Reading the interface between a minibinder and VapC

A binder for this site on the bacterial ribonuclease VapC must cover aromatic and aliphatic side chains that lie among acids, bases and polar groups. Burying the greasy ones can pay, but burying a polar group without a partner has a cost. All structures and binding changes described here come from computation, not experiment.

The target sequence is MESILVDTSVWVDWFSRKNSHTRQINLLEDYLTEKFPVYTTAVVLQEVVQGVREDHTYLIVKDVLLNVPMLRLDPVEAAIGAADLYRSLRKKGVTIRKSNDCLIAHYAIFYDIPVLHNDADFDQIASHTALRIAV

The starting binder, a helical protein of 78 residues, is GVIEEIEEYFKKLKEKFPEYEEELSEVEELLKEKIEKGELTEDDLGELANDLKIMLEAMSPDNIEKGIEILKDFLEKK

This is the structural model for those sequences.
């Protein structure tokens, strides 16, 4: 199975037991069970763990994500790449409201890894860029 | 129910991580004790079931011991 980058939206749904029968959750569970390649980024890590209220669950979720392989770029180069992506979309009439989505998309484009998401922003980015979507 | 889910998750965790069967059994017995004493709410049980599911589906031999310690510490403080 091809590598995937799992966006915050899918991690949050999975950790909170929400939307347990979506295509996105089923695919993530298959990847975790079969040990197919799953990636994260530092910004996805931050967005997921900051939303966990209970300390014991926070510690478990954080440890899980720290043991998921992390896509890495130089932070300054990633910021520029994300900004370039945002600006190019605006020139095409597309405004991505969540700035982090352009950063996550930039990682996915750079490494040529499809994104698993439940956030329409990524569908919009994909329709105008090389971003691939996992489901 | 939720207690049956928890029992099934412990069974599967012991099968997946047989090196940690004793530690998992220790946590399971502590959990059963807390349930019998009425020291866990329905919300607590739901959160524990979710924690166990996360551990089962997403942890490996490299980090499962840490997850077991986290749950044990939580239960001991209840």
């Amino acid at each position: 199975m091809e590598s995937i980058l799992v966006d915050t939206s899918v991690w949050v749904d999975w950790f909170s037991r929400k939307n347990s029968h979506t295509r996105q959750i089923n695919l993530l569970e298959d990847y975790l069970t079969e040990k197919f390649p799953v990636y994260t980024t530092a910004v996805v890590l931050q967005e997921v763990v900051q939303g966990v209220r209970e300390d014991h669950t926070y510690l478990i979720v954080k440890d899980v994500l720290l043991n998921v392989p992390m896509l890495r770029l130089d932070p300054v180069e990633a910021a520029i790449g994300a900004a370039d992506l945002y600006r190019s979309l605006r020139k095409k009439g597309v405004t991505i409201r969540k700035s982090n989505d352009c950063l996550i998309a930039h990682y996915a484009i750079f490494y040529d890894i499809p994104v698993l998401h439940n956030d329409a922003d990524f569908d919009q980015i994909a329709s105008h860029t090389a971003l691939r979507i996992a489901v | 129910g939720v207690i049956e889910e928890i029992e099934e998750y412990f069974k599967k965790l012991k099968e997946k991580f047989p090196e940690y069967e004793e530690e998992l059994s220790e946590v399971e017995e502590l959990l059963k004790e807390k349930i019998e004493k009425g020291e866990l709410t329905e919300d607590d049980l739901g959160e524990l079931a979710n924690d166990l599911k996360i551990m089962l589906e997403a942890m490996s031999p490299d980090n499962i011991e840490k997850g077991i310690e986290i749950l044990k510490d939580f239960l001991e403080k209840k």

Each mutant is compared with the template, the best design up to that point. Substitutions are always in the binder and come in pairs, so their separate effects remain uncertain.

Problem: What follows from Lys66 to Glu and Phe74 to Asp in helix 4? Lys66 forms a salt bridge with target Asp63, and Phe74 rests against target His56.

Solution: Computed binding falls sharply. Asp74 still reaches the histidine, but Glu66 puts acid beside acid, probably turning attraction into repulsion.

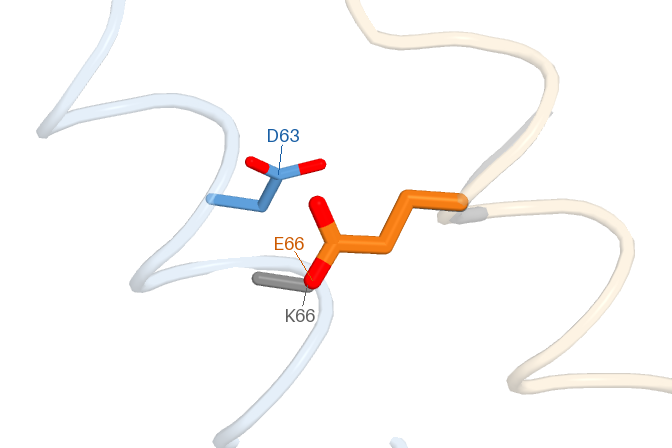
Lys66 to Glu near target Asp63, with the old side chain gray, the new one orange and target residues blue. In every panel, a dashed line is a polar contact in that particular model; the text goes by what most predictions agree on, which may be fewer bonds.

Problem: How do Asp51 to Phe and Met55 to Phe fare in helix 3? Asp51 hydrogen-bonds to target His56 and Thr57, and both residues touch target Ile60.

Solution: The mutant underperforms in silico. Both rings meet Ile60, but the hydrogen bonds from position 51 are gone and binder Ile54 loses Ile60. Added bulk seems a poor trade for that fit.

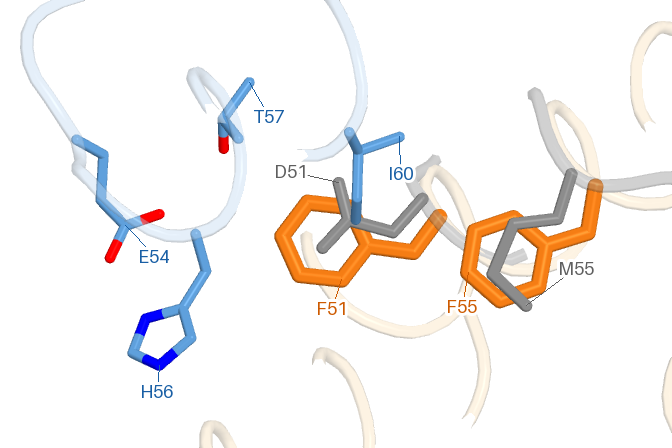
Asp51 to Phe and Met55 to Phe beside target Glu54, His56, Thr57 and Ile60.

Problem: What about Lys53 to Leu with Ala58 to Lys? Lys53 pairs with target Glu29, while Ala58 sits against target Trp14 and Val64.

Solution: The pair is predicted to destabilize the complex. Leu53 contacts target Arg17 and forms no salt bridge. Lys58 brings a charge onto hydrophobic residues and near that same arginine, which is likely unfavorable.

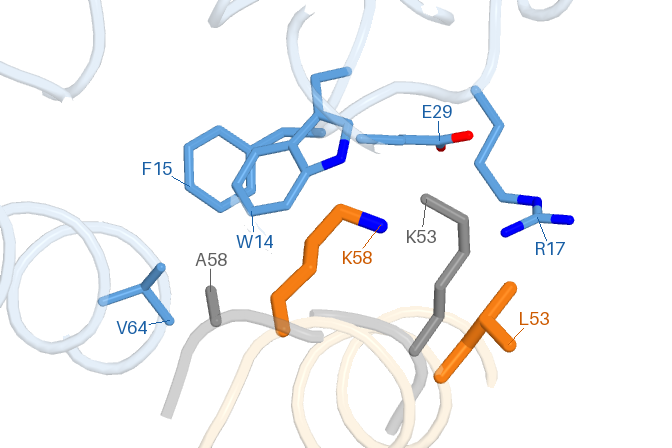
Lys53 to Leu and Ala58 to Lys with target Trp14, Phe15, Arg17, Glu29 and Val64.

Problem: What do Ile54 to Asp and Ile70 to Tyr do? Ile54 covers target Trp14, Phe15 and Ile60, and Ile70 covers target His56, Leu59 and Ile60.

Solution: Computed binding drops steeply, and no reliable pose emerges. Burying a carboxylate in a greasy patch is a plausible cause, though the tyrosine may also crowd its site.

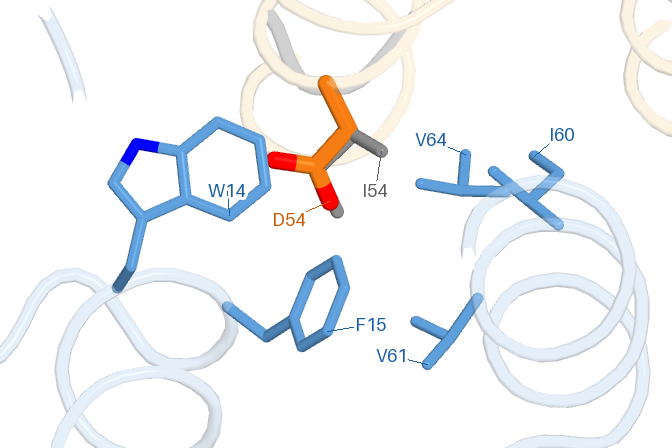
Ile54 to Asp, overlaid on the template's pose, with target Trp14, Phe15, Ile60, Val61 and Val64.

Problem: How does Asp51 to Phe combine with Asn63 to Asp? Asp51 bonds to target His56 and Thr57, while loop residue Asn63 hydrogen-bonds to target Asp63 and touches target Asn67.

Solution: This mutant underperforms badly in silico, and its placement is uncertain. Besides removing the polar group at 51, it presumably sets one aspartate against another.

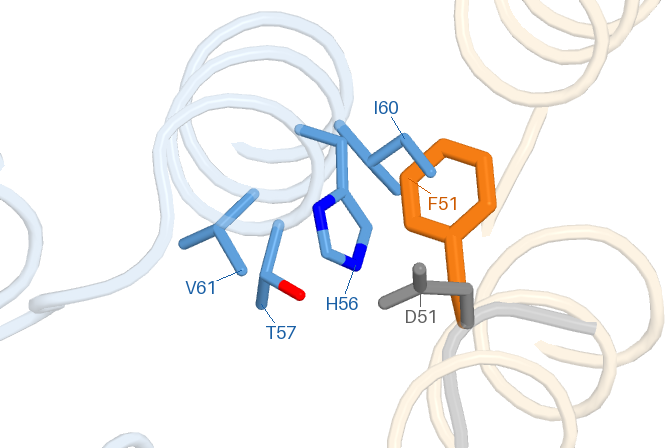
Asp51 to Phe, overlaid on the template's pose, with target His56, Thr57, Ile60 and Val61.

Problem: And Asp51 to Tyr with Ala58 to Val? These replace the partner of target His56 and Thr57 and the methyl group against target Trp14 and Val64.

Solution: Strong destabilization is predicted, with no dependable binding mode. Both side chains grow, perhaps beyond the room available.

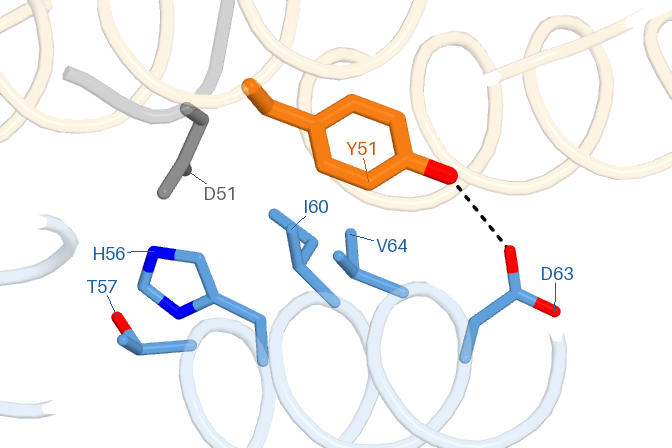
Asp51 to Tyr with target His56, Thr57, Ile60, Asp63 and Val64.

Problem: What comes of Asn50 to Tyr with Ile54 to Asp? Asn50 hydrogen-bonds to the backbone of target Phe15 and touches target Arg17, a helical turn from Ile54 on its hydrophobic patch.

Solution: Computed binding is far lower, and the complex cannot be modelled with confidence. The aspartate is again suspect, although losing the asparagine's bond may contribute.

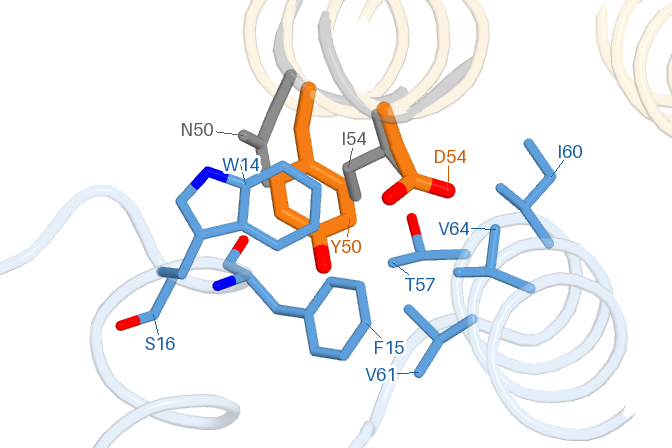
Asn50 to Tyr and Ile54 to Asp, overlaid on the template's pose, near target Trp14, Phe15, Ser16 and Ile60.

Problem: What is the effect of Ile54 to Phe and Phe74 to Asn? The old residues contact the target's Trp14 patch and His56, respectively.

Solution: The mutant underperforms by a wide margin in silico, without a trustworthy pose. Hydrophobicity alone may not suffice at 54, or the ring at 74 may be missed.

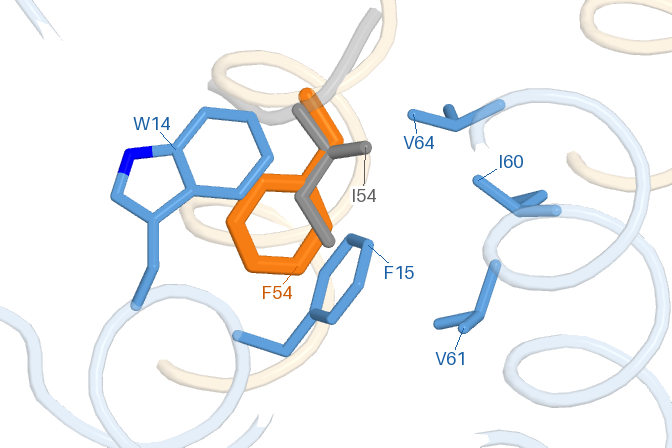
Ile54 to Phe among target Trp14, Phe15, Ile60, Val61 and Val64.

Problem: What happens with Gly1 to Ser and Pro61 to Asp? Both lie in loops, without lasting target contact.

Solution: The mutant outperforms the template in silico and replaces it. Neither new residue engages the target steadily, and binder Lys53 loses its bridge to target Glu29, so the contacts do not explain the gain.

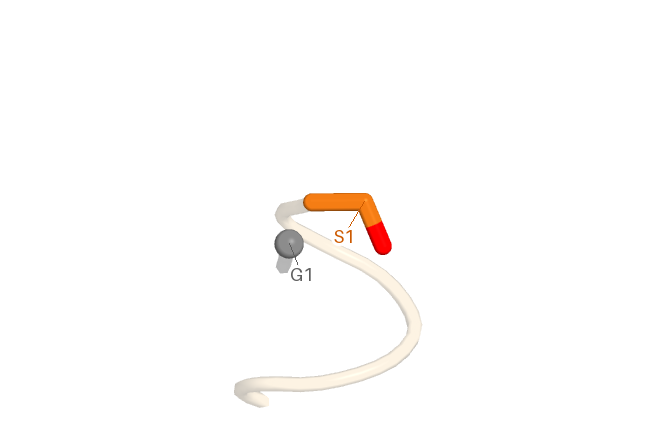
Gly1 to Ser, with no target residue near enough to draw.

Problem: How do Glu47 to Lys and Leu71 to Tyr perform? Glu47 lies near the like charge of target Glu54 and now hydrogen-bonds to target His56, while Leu71 touches target Ile60.

Solution: They are predicted to destabilize the complex greatly. Lys47 gains a salt bridge to Glu54 but lacks the histidine bond, and Tyr71 leaves Ile60. The ion pair apparently cannot offset those losses.

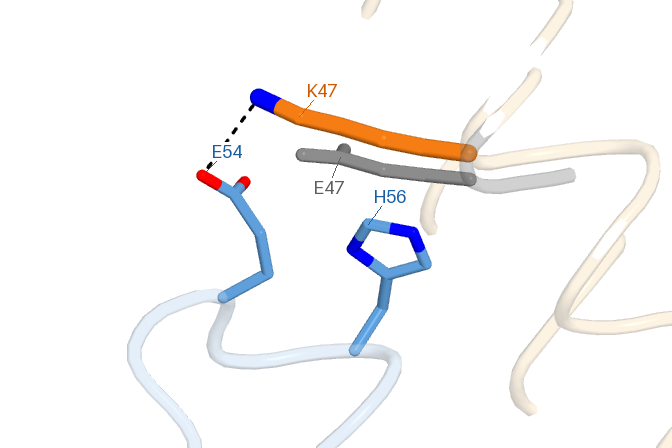
Glu47 to Lys with target Glu54 and His56.

Problem: What about Asn50 to Thr and Asp51 to Glu? The originals hydrogen-bond to the target's Phe15 backbone and to its His56 and Thr57, respectively.

Solution: Computed binding goes down a long way. Glu51 keeps both partners, but Thr50 loses the backbone bond, and binder Met55 and Leu71 slip off target Ile60. Side-chain length probably matters here.

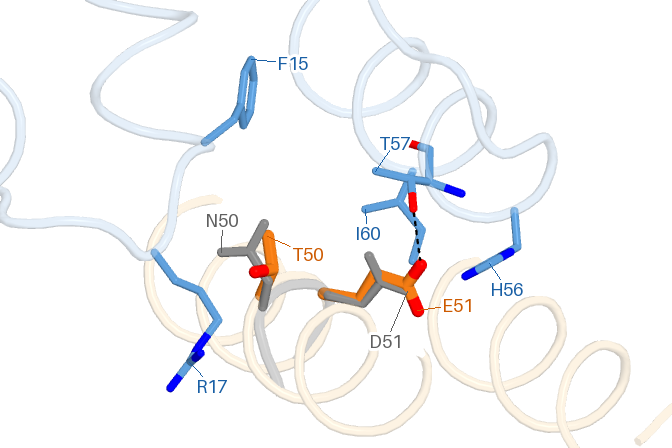
Asn50 to Thr and Asp51 to Glu with target Phe15, Arg17, His56, Thr57 and Ile60.

Problem: What follows from Glu5 to Asp and Glu57 to Lys? Glu5, in helix 1, pairs with target Arg17. Glu57 hydrogen-bonds to target Trp14 and lies close to target Glu29.

Solution: Computed binding goes up, and this becomes the template. Asp5 loses the arginine, while Lys57 lies against Trp14 and forms a salt bridge with Glu29. Relief of acid-acid repulsion is a likely reason.

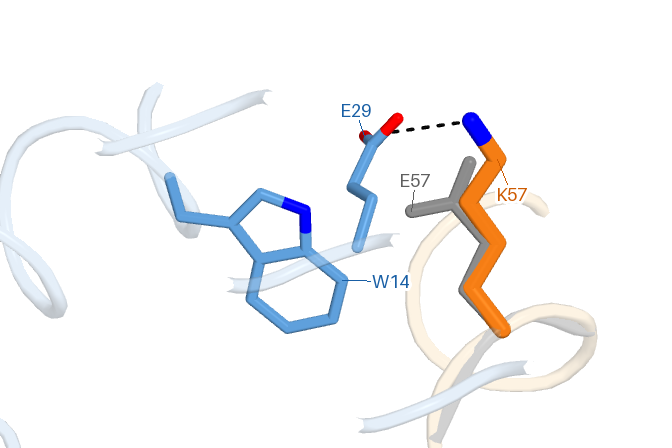
Glu57 to Lys with target Trp14 and Glu29.

Problem: How do Ala58 to Glu and Asn63 to Phe fare? Ala58 touches target Trp14 and Val64, and Asn63 bonds to target Asp63.

Solution: The mutant underperforms heavily in silico. Phe63 meets target Ile60, Asp63 and Val64 without the hydrogen bond, while Glu58 and binder Ile54 both lose Trp14. The hydrophobic center appears disturbed.

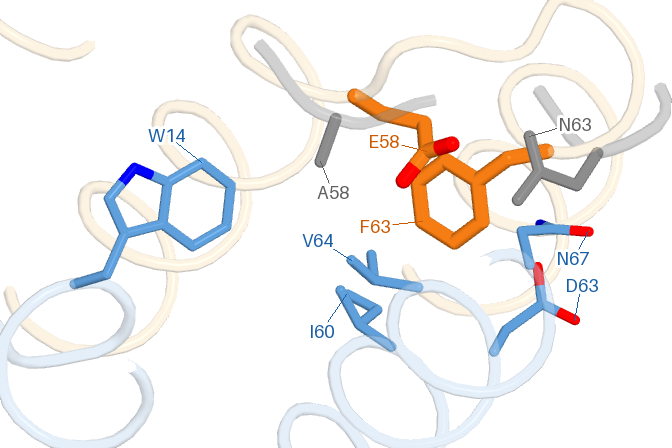
Ala58 to Glu and Asn63 to Phe with target Trp14, Ile60, Asp63, Val64 and Asn67.

Problem: What do Glu47 to Gln and Met59 to Glu do? In this template, Glu47 pairs with target Arg53 and touches target Glu54, while loop residue Met59 covers target Ile60 and Val64.

Solution: A large destabilization is predicted, leaving the pose unresolved. Placing a charge on those aliphatic residues is the likelier cause.

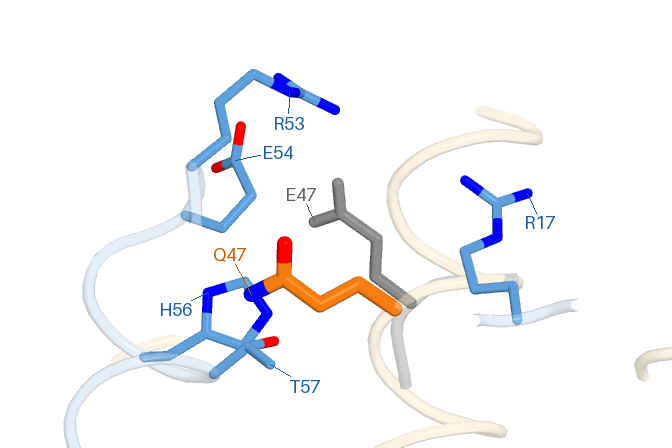
Glu47 to Gln, overlaid on the template's pose, with target Arg17, Arg53, Glu54, His56 and Thr57.

Problem: And Glu47 to Ala with Lys53 to Arg? Glu47 contacts target Arg53 and Glu54, while binder Lys53 now hydrogen-bonds to the backbone of target Trp14.

Solution: The pair is predicted to stabilize the complex and is carried forward. Ala47 only grazes the target. Binder Arg53 bonds to the backbones of both target Trp14 and Phe15, which may outweigh its nearness to positively charged target Arg17.

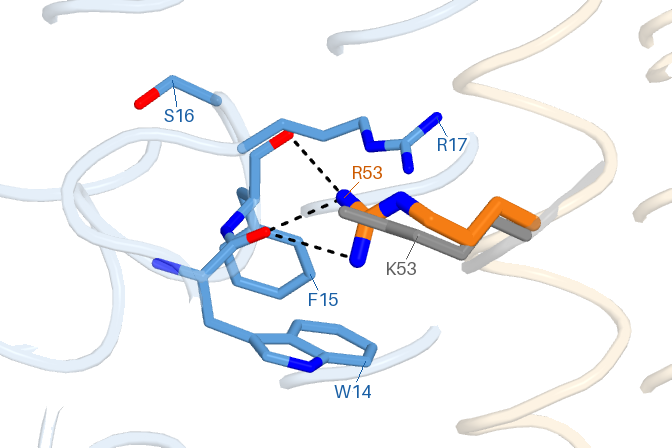
Lys53 to Arg with target Trp14, Phe15, Ser16 and Arg17.

Problem: What comes of Asp51 to Asn and Ile54 to Leu? Asp51 bonds to target His56 and Thr57, and Ile54 rests on target Trp14, Phe15 and Ile60.

Solution: Computed binding falls markedly. Leu54 keeps the same neighbors, but Asn51 loses the histidine bond and binder Leu71 loses Ile60. Charge at 51, branching at 54, or both may be needed.

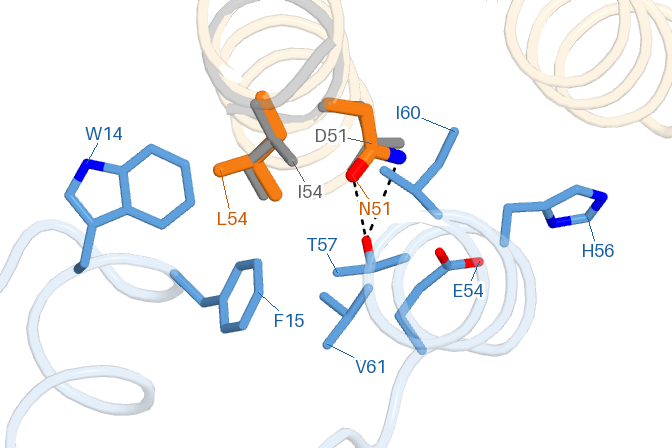
Asp51 to Asn and Ile54 to Leu near target Trp14, Phe15, His56, Thr57 and Ile60.

Problem: What is the effect of Ala47 to Val and Asp62 to Ser? Ala47 brushes target His56 and Thr57, and loop residue Asp62 brushes target Asn67.

Solution: The mutant roughly matches the template in silico and is not adopted. Val47 reaches target Glu54, and Ser62 remains marginal, suggesting some tolerance at these edges.

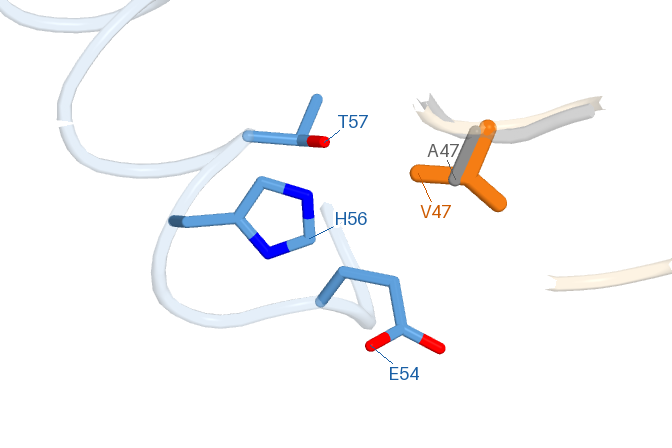
Ala47 to Val with target Glu54, His56 and Thr57.

Problem: How do Lys32 to Glu and Lys57 to Tyr perform? Lys32, in helix 2, has no stable target contact, while Lys57 touches target Trp14 and pairs with target Glu29.

Solution: Computed binding is essentially unchanged, so the template stays. Tyr57 lies against both target residues, and its packing may compensate for the lost salt bridge.

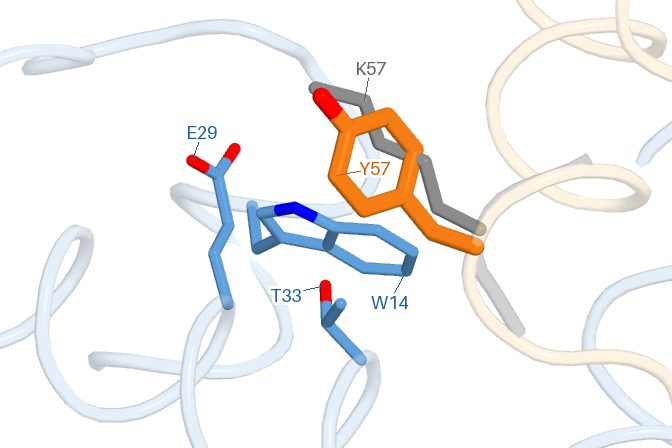
Lys57 to Tyr with target Trp14, Glu29 and Thr33.

The best design carries Gly1 to Ser, Glu5 to Asp, Glu47 to Ala, Lys53 to Arg, Glu57 to Lys and Pro61 to Asp. It far outperforms the starting binder in silico, with a confidently modelled interface.

Its sequence is SVIEDIEEYFKKLKEKFPEYEEELSEVEELLKEKIEKGELTEDDLGALANDLRIMLKAMSDDNIEKGIEILKDFLEKK

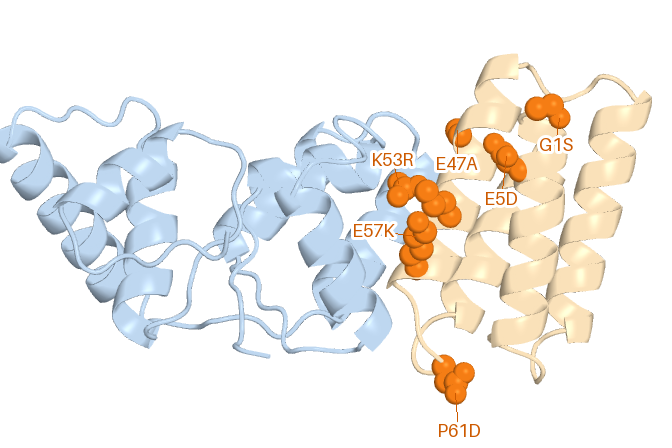
The final complex, with the target pale blue, the binder pale orange and the substituted side chains as orange spheres.

The predictions favor a closely fitted hydrophobic center: binder Ile54 and a small Ala58 over target Trp14, with binder Met55, Met59, Ile70 and Leu71 covering target Ile60 and Val64, and binder Phe74 against target His56. Around it they favor binder Asp51 bonding to target His56 and Thr57, binder Asn50 and Arg53 donating hydrogen bonds to the target backbone, and binder Asn63 and Lys66 facing target Asp63. Binder position 57 accepts lysine or tyrosine, and position 47 accepts alanine or valine.

With the caution that every substitution had a companion, the predictions argue against acids facing target Glu29 or Asp63, charges or extra bulk in the hydrophobic center, and even conservative changes at binder positions 50, 51 and 54.